# Side-chain swaps in an antibody Fv against an ABM domain-containing protein

The target is an ABM domain-containing protein from Mycosphaerellaceae.

Target sequence: MGSSEEVTLVAIVKTQPGKGERFVELSTQAYNTFAPKEPGRLQFQIIRQDEDASVDSEQTWAVIERYASKEHLAQHRSTDSYSRLFEQFMAEELLSGNPTMFKGKAVEMAHFDRPFDSRKK

Starting Fv, with heavy chain (HC) and light chain (LC) each numbered sequentially: VH: QVQLVQSGAEVKKPGASVKLSCKASGYTFTSYGIHWVRQAPGQSLEWLGWIYPNIDFIQYSQKFQDRVTITRDTSARTSYMELSSLRSGDTAVYFCARDNPKKDNGALDYWGKGTLVTVSS VL: DIQMTQSPDSLAVSLGERATINCKSSQSITYEDDGDTLLAWYQQKPGQPPKVLIYWGSKRASGVPDRFSASGSGTDFTLTISSLQAADVAVYYCHQSKHMIYTFGQGTKVEIK

Folding the sequences together gives this model.
């Protein structure tokens, strides 16, 4: 019942040439400012695509978000921080198209999470 | 030189649908939002929704979300608004208007002349 | 959706006198982080589309005479015409855009007394 209510989003985002680092900067500032205020927001991760060779070209990003429930996702989308961030993306023309969205629930039996500590043997 | 040219007047029966167009010129179509706003005779302005054509981002008024569909054709520099299940209360002039998402303009700065839709039995 | 309520519904003012229009939002339309107020004011004359006068709560749009001014934050806002002119006879609307959802007030008709 509990963990089965979690919602996972994966978005593939393309940023306009020269705008990728600004996208990361604004997204990171929003996360650092508001994550402590939203306990139902469980994960936020931006991943840069390896094949992007230049900050002066269109860049591709994956954004992973996890919420405790669909209600927590809805609450996040009603916040000032969500709206303000997206308004900034539009005002600065950061995106080069509609993000591709994948929304779903994690398959409980298909996961593995193990920390790595390279300082220990 | 910014122009929003709207389609001609429509007369519809209750229960029908209407699809209106708004063709933009004189600016970069994908860099600005297009809003749809209506005004019944002698009545207030009512916001229906908007689209940001660059990324196909769309928001609808809660009142109209079940009946309104806003789309765009980027190559034609045109936004469309379709209102379904028409009733006599939908008789109005329907405007389109441009939204500059950049922080320093933040408002609906150019408006089309409007399209009269009459719904009568 | 955030509701916008204007007062009065109509207003008759002598030429050269001050006209004051109030607008109240059902919740704050000022962003906490930077204090930006997502309020605009529009003027509409008969048979014409609306024209923006004020945006971001208090900034005059290009070409708008300085007799138009606006103030307020949070939930309470005011449009002032310091010296009413014949050209100012119109319906005035407040408008909010917080959370990328837009709503208009019901309008205030301004007439010459």
């Amino acid at each position: 019942m509990g963990s089965s209510e979690e919602v996972t989003l994966v978005a593939i985002v393309k940023t306009q040439p020269g705008k990728g680092e600004r996208f990361v900067e604004l997204s990171t500032q929003a996360y650092n400012t508001f994550a402590p205020k939203e306990p139902g927001r469980l994960q936020f991760q931006i991943i840069r695509q390896d094949e992007d060779a230049s900050v002066d070209s269109e860049q591709t990003w994956a954004v992973i978000e996890r919420y405790a429930s669909k209600e927590h996702l809805a609450q996040h989308r009603s916040t000032d921080s969500y709206s303000r961030l997206f308004e900034q993306f539009m005002a600065e023309e950061l995106l080069s198209g509609n993000p591709t969205m994948f929304k779903g629930k994690a398959v409980e039996m298909a996961h593995f999470d193990r920390p790595f500590d390279s300082r220990k043997k | 030189q910014v122009q929003l040219v709207q389609s001609g007047a429509e007369v519809k029966k209750p229960g029908a649908s209407v699809k209106l167009s708004c063709k933009a010129s004189g600016y970069t179509f994908t860099s600005y939002g297009i809003h749809w706003v209506r005004q019944a005779p002698g009545q207030s302005l009512e916001w229906l929704g908007w689209i940001y054509p660059n990324i196909d981002f769309i928001q609808y008024s809660q009142k109209f979300q079940d009946r309104v569909t806003i789309t765009r054709d980027t190559s034609a520099r045109t936004s469309y608004m379709e209102l379904s299940s028409l009733r006599s209360g939908d008789t109005a002039v329907y405007f389109c208007a441009r939204d500059n998402p950049k922080k320093d303009n933040g408002a609906l700065d150019y408006w089309g002349k409007g399209t009269l839709v009459t719904v009568s039995s | 959706d955030i509701q916008m309520t204007q007062s009065p519904d109509s207003l008759a003012v002598s030429l050269g006198e001050r006209a004051t229009i109030n607008c109240k939002s059902s919740q704050s339309i000022t962003y906490e982080d930077d204090g930006d107020t997502l309020l605009a004011w529009y003027q509409q004359k008969p048979g014409q589309p609306p024209k923006v006068l004020i945006y971001w709560g208090s900034k005059r749009a290009s070409g708008v005479p300085d007799r138009f001014s606006a103030s307020g934050s949070g939930t309470d806002f005011t449009l002032t015409i310091s010296s009413l002119q014949a050209a100012d006879v119109a319906v005035y609307y407040c408008h909010q855009s917080k959370h990328m959802i837009y709503t208009f007030g019901q309008g205030t008709k301004v007439e010459i007394k």

All structures and binding effects here are computed rather than measured, and may be mistaken.

## HC I55R and HC F57L

With HC I55R and HC F57L installed, the Fv is predicted to be a poorer binder than the starting design. In the original CDR-H2, HC I55 rests against target F86, L95 and G97, and HC F57 also meets target F86. The mutant cannot be placed reliably, so its contacts are unknown. This largely nonpolar patch may disfavor the charged arginine, the loss of a ring, or both. Neither swap is kept.

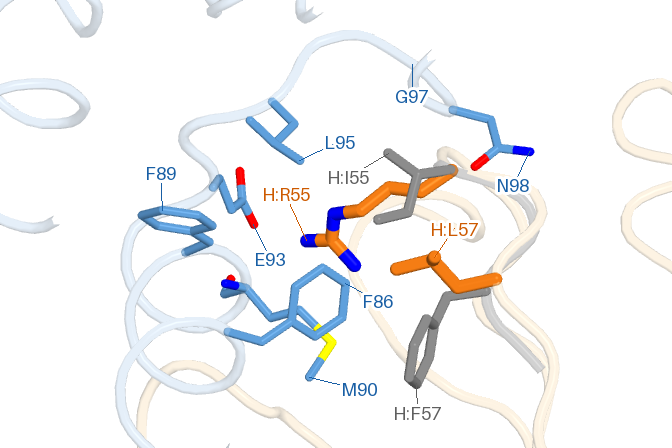
HC I55R and HC F57L laid onto the earlier pose near target F86, M90, L95 and G97, with old side chains gray, new ones orange and target residues blue. The close-ups each come from a single predicted structure, whose polar contacts are dashed; a bond that most other predictions lack is treated as absent in the text.

## HC S31L and LC S97N

HC S31L and LC S97N modify the starting design, and its predicted affinity holds steady. In CDR-H1, HC S31 hydrogen-bonds to target E93, whereas leucine simply leans against it, which suggests that this bond is dispensable. LC position 97, in CDR-L3, makes no lasting target contact as either serine or asparagine. The starting design stays.

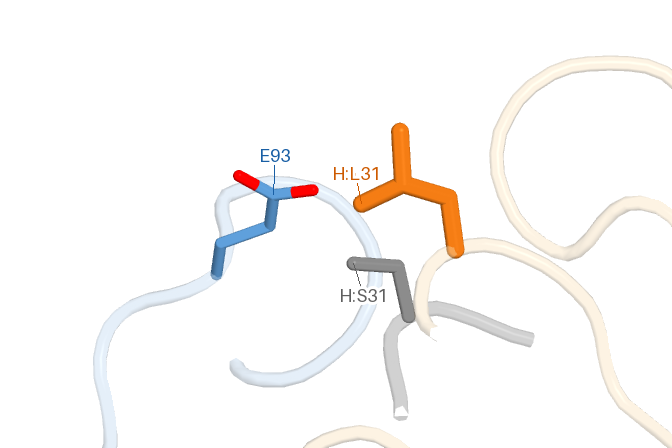
HC S31L beside target E93.

## LC D34G and LC H99N

The modelled interface with LC D34G and LC H99N is about as good as that of the starting design. Glycine in CDR-L1 gives up a salt bridge to target R84 and only grazes that residue. Asparagine in CDR-L3 preserves the histidine's hydrogen bond and packing with target S83, but not its contact with target D80. The lost interactions appear expendable, although opposing effects could cancel. Both swaps are set aside.

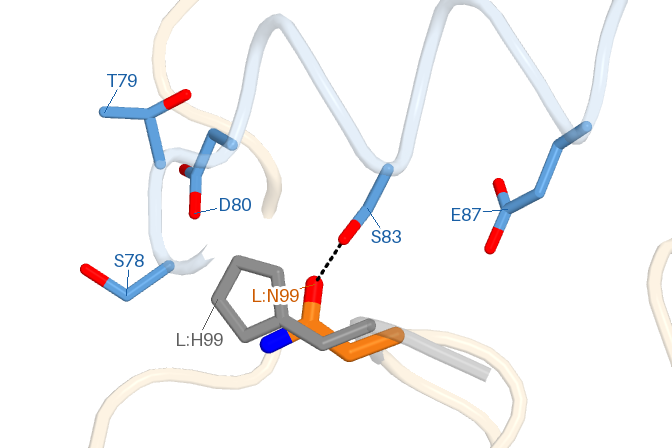
LC H99N near target S78, D80, S83 and E87.

## HC D56N

HC D56N probably makes little difference to predicted binding. The CDR-H2 aspartate only brushes target N98, while the asparagine mutant forms a backbone hydrogen bond with it. Neither that bond nor the removal of a negative charge brings an evident benefit here, and the starting design remains the best design so far.

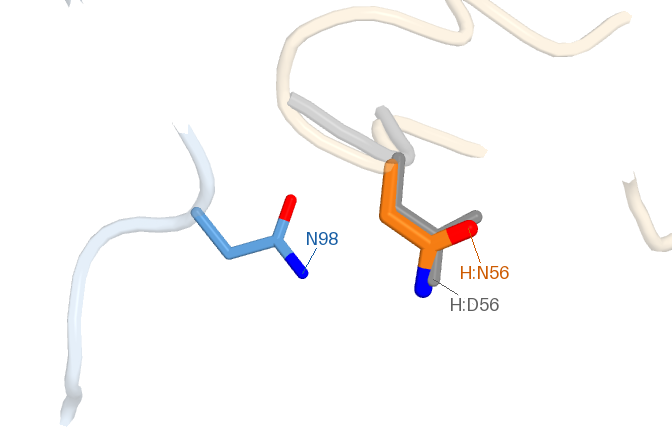
HC D56N beside target N98.

## HC P101I

Computed binding strength for the HC P101I mutant seems far higher than for the best design so far. Both proline and isoleucine at this CDR-H3 position lie against target M90. Elsewhere, HC Y52 gains packing and a hydrogen bond with target E93, and HC N54 also bonds to that glutamate. HC S31 loses its own bond to it, and HC I55 leaves target F86 and G97.

Isoleucine offers a larger nonpolar side chain and frees the backbone from proline's ring, so it may fit the methionine better and let neighboring loops settle differently. The swap is carried forward.

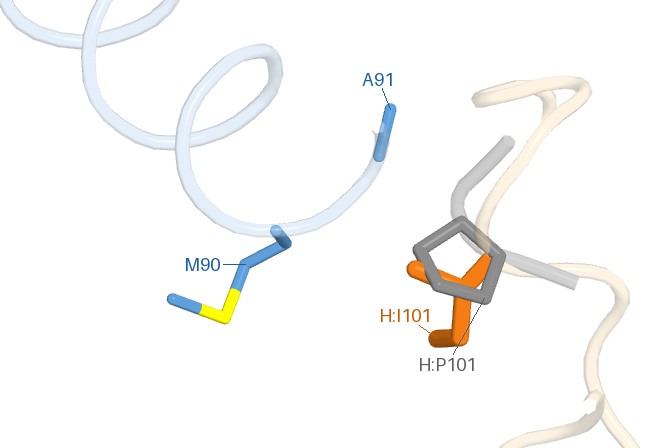
HC P101I near target M90 and A91.

## HC Y52K

With HC Y52K installed, the Fv is expected to bind about as well as the best design so far. The CDR-H2 tyrosine touches target M90 and E93 and hydrogen-bonds to the latter. Lysine keeps only the glutamate contact, now as a salt bridge. Meanwhile, HC K102 loses its bridge to target E93, and HC D104 moves off the like-charged target E87. One bridge in effect replaces another, which may explain the even result. The tyrosine stays.

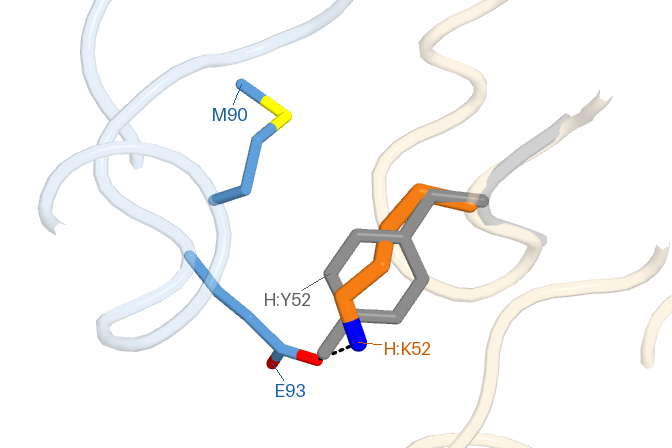
HC Y52K near target M90 and E93.

## LC Y31F

When the binder is modified by LC Y31F, its predicted affinity falls sharply. This CDR-L1 tyrosine lies along target D80, S83, R84 and E87, and hydrogen-bonds to target S83 and E87. With phenylalanine, no dependable binding arrangement emerges. Because the swap removes only the hydroxyl, a bare ring appears insufficient for this polar helical surface. The mutant is dropped.

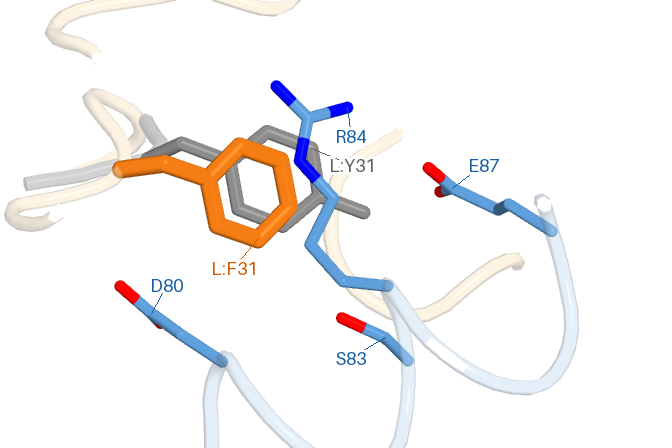
LC Y31F near target D80, S83, R84 and E87.

## HC D56N and LC M100Y

The modelled interface with HC D56N and LC M100Y is likely far better than that of the best design so far. HC position 56 only skims target G97 and N98, before and after. In CDR-L3, methionine contacts target F86, E87 and M90, while tyrosine keeps to the two nonpolar residues. LC H99 gains packing against target Y82 and F86, as does HC N54 against target E93. Lost are the contact of HC Q59 with target F86, the hydrogen bond of LC Y31 to target S83, and the salt bridge of LC K98 with target D80.

An aromatic ring plausibly suits the patch formed by target F86 and M90. The earlier neutral result for HC D56N also points toward the tyrosine, but that test lacks HC I101, so a joint effect remains possible. Both swaps are carried forward.

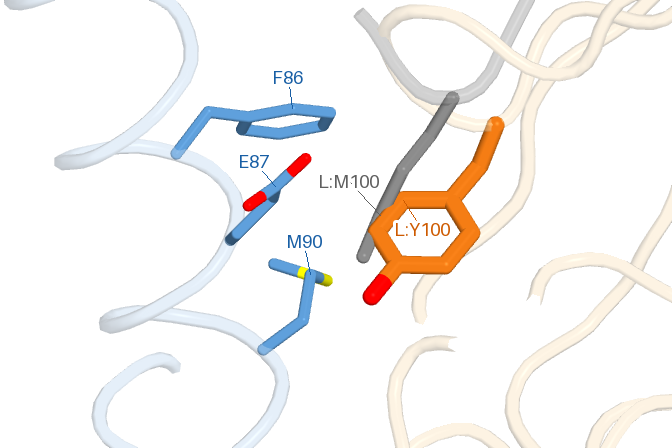
LC M100Y near target F86, E87 and M90.

## HC I101P and LC K59T

Together, HC I101P and LC K59T are predicted to impair binding severely. Beforehand, HC I101 sits against target M90, while LC K59 in CDR-L2 has no persistent target contact. The mutant's placement is too uncertain to assign new contacts. The return to proline is the likelier cause, since it undoes a favorable swap, though the threonine may contribute. Neither is retained.

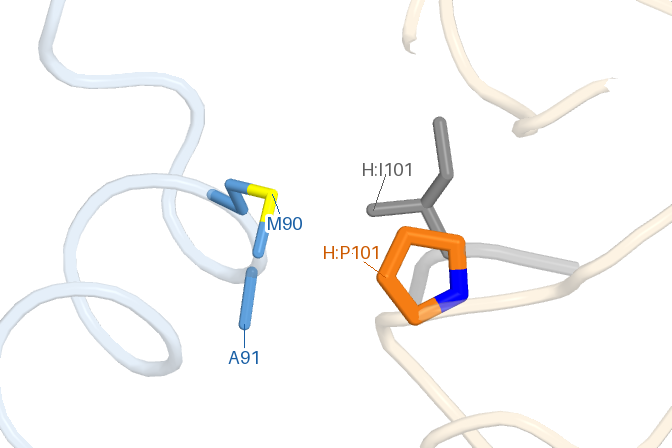
HC I101P near target M90 and A91.

## HC W50F and HC F57A

Predicted binding strength with HC W50F and HC F57A seems far lower than for the best design so far. In CDR-H2, HC W50 presses on target M90, and HC F57 spans target F86, M90, L95 and N98. With both side chains made smaller, no convincing complex is found. Loss of nonpolar cover around the methionine is a reasonable explanation, but the two effects cannot be separated. Both swaps are discarded.

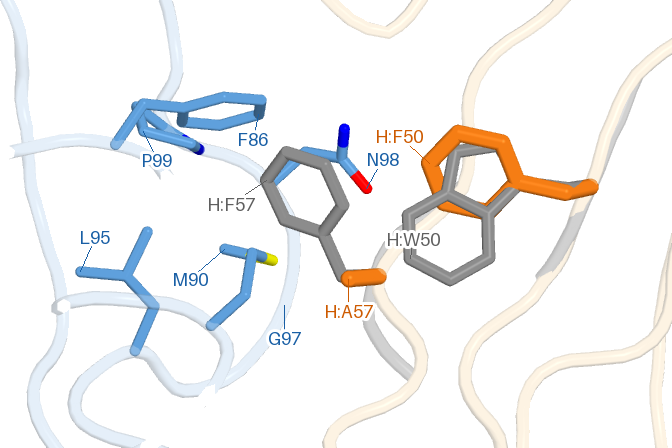
HC W50F and HC F57A laid onto the earlier pose near target F86, M90, L95 and N98.

## HC I58E

With HC I58E installed, the Fv is predicted to be a much weaker binder. HC I58 in CDR-H2 makes a backbone hydrogen bond to target N98, and the mutant has no well-defined position on the target. Glutamate could in principle make the same backbone bond, so this contact does not explain the result. The isoleucine may help hold the loop in shape, and it is kept.

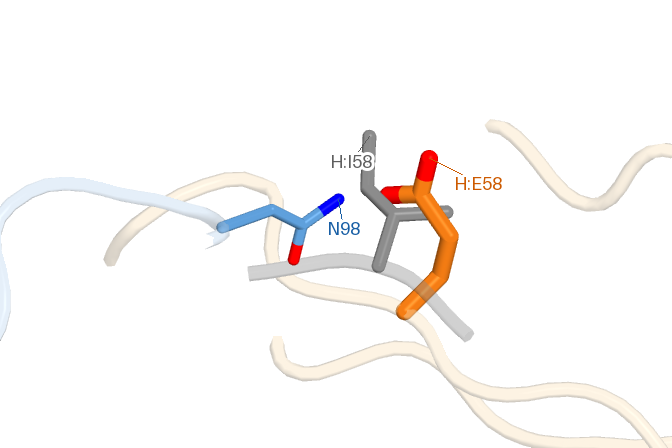
HC I58E beside target N98.

## HC F57M

HC F57M alters the binder, and its computed affinity drops steeply. Methionine preserves the phenylalanine's contacts with target M90, L95 and N98 and adds target G97, but misses target F86. LC H99 also loses target Y82 and F86, and HC N54 no longer packs against target E93. Polar links from the LC to target D80 and S83 return, evidently without compensating. A flexible nonpolar chain seems a poor substitute for the flat ring, and the swap is rejected.

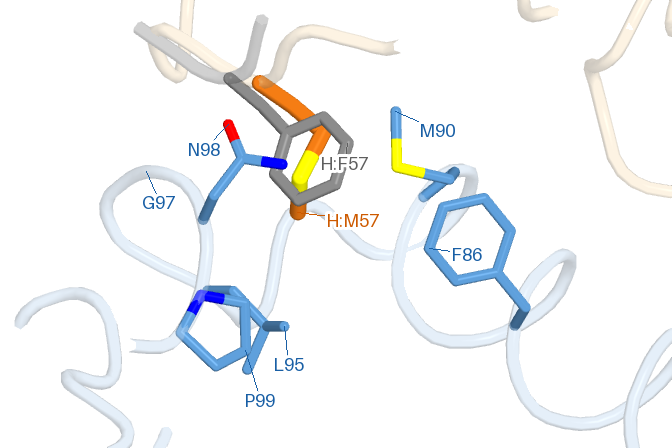
HC F57M near target F86, M90, L95, G97 and N98.

## HC F57V

The predicted interface for HC F57V is likely far worse than that of the best design so far. Valine reaches only target M90 and G97, giving up the ring's contacts with target F86, L95 and N98. HC Q59 now touches target F86, but LC H99 leaves it, and HC N54 and HC K102 lose packing against target E93. Every smaller or nonaromatic replacement tried here accompanies a decline, suggesting a need for the ring's size and shape. Phenylalanine stays.

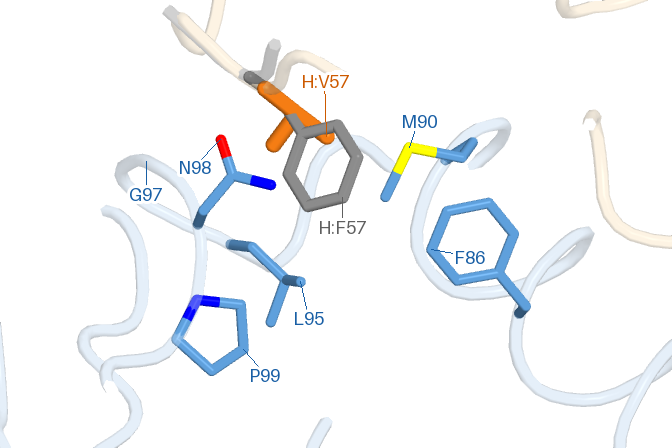
HC F57V near target F86, M90, L95, G97 and N98.

## HC N56D and HC I58N

HC N56D with HC I58N probably weakens modelled binding a great deal. HC position 56 remains at the fringe of the interface, while asparagine at HC position 58 loses the backbone hydrogen bond to target N98 and makes no stable contact instead. LC Y100 gains a contact with target E87. Given the earlier single swaps at these two CDR-H2 positions, a polar residue in place of the isoleucine is the more plausible cause, though it is not isolated here. Neither swap is adopted.

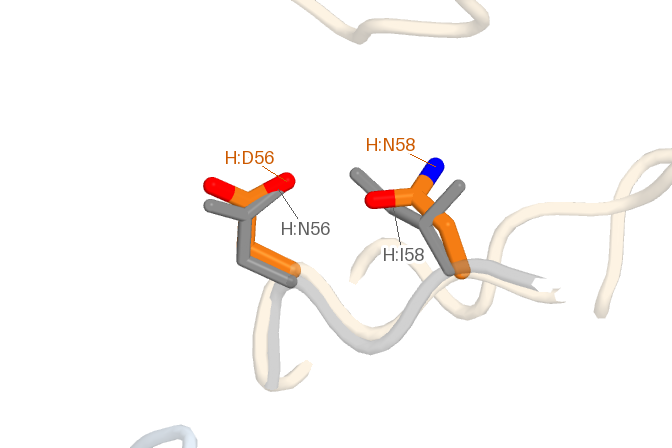
HC N56D and HC I58N, with the old binder laid onto the new pose and no target residue close enough to be drawn.

## HC N54H and HC Q59Y

Expected binding strength with HC N54H and HC Q59Y seems much lower than for the best design so far. Both sites lie in CDR-H2. Histidine still touches target E93 but lacks the asparagine's hydrogen bond, and tyrosine makes no consistent contact where glutamine grazes target F86. HC K102 loses packing against target E93, and LC H99 shifts from target Y82 and F86 to target S78. New contacts, including HC W50 with target F86, apparently do not compensate. The missing bond, the added bulk or both could be responsible, and the mutant is not kept.

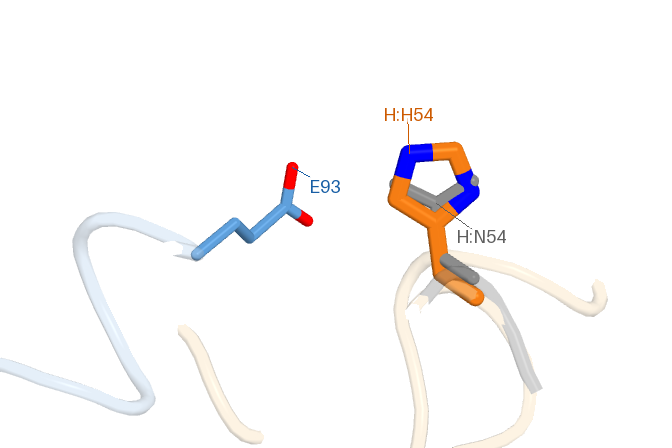
HC N54H beside target E93.

## What the target wants from a binder

The best design overall carries HC D56N, HC P101I and LC M100Y, and is predicted to bind far better than the starting Fv, with a confidently modelled interface.

Final sequence: VH: QVQLVQSGAEVKKPGASVKLSCKASGYTFTSYGIHWVRQAPGQSLEWLGWIYPNINFIQYSQKFQDRVTITRDTSARTSYMELSSLRSGDTAVYFCARDNIKKDNGALDYWGKGTLVTVSS VL: DIQMTQSPDSLAVSLGERATINCKSSQSITYEDDGDTLLAWYQQKPGQPPKVLIYWGSKRASGVPDRFSASGSGTDFTLTISSLQAADVAVYYCHQSKHYIYTFGQGTKVEIK

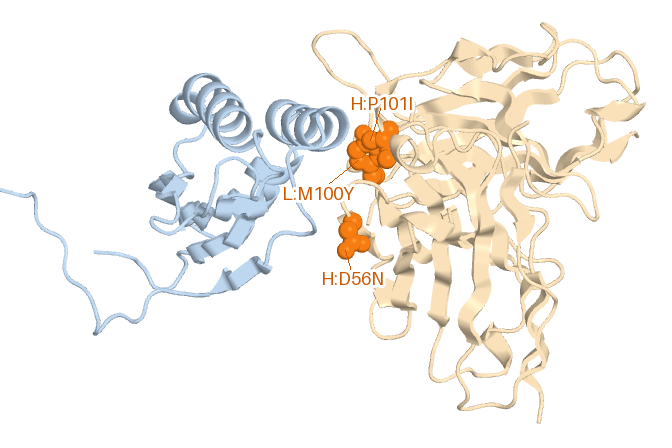
The whole final complex, with the target pale blue, the binder pale orange and the side chains that differ from the start as orange spheres.

The predictions favor bulky nonpolar and aromatic side chains around target F86 and M90. HC W50, HC F57, HC I101 and LC Y100 all converge on the methionine, and HC F57 and LC Y100 also reach the phenylalanine. Single swaps most directly support isoleucine over proline at HC position 101 and an aromatic ring at HC position 57.

Around this core, they favor polar partners: the hydroxyl-bearing LC Y31 for target E87, and HC Y52, HC N54 and HC K102 for target E93, with lysine tolerated at HC position 52. They also favor isoleucine at HC position 58, where a backbone bond engages target N98. HC S31, LC D34, LC S97 and LC H99 appear more forgiving, at least in the pairs tried.

The predictions argue against shrinking the CDR-H2 aromatics that cover the core, placing a polar or charged residue at HC position 58, and removing the hydroxyl of LC Y31. Extra salt bridges at the rim are not expected to make up for poorer packing on target F86 and M90.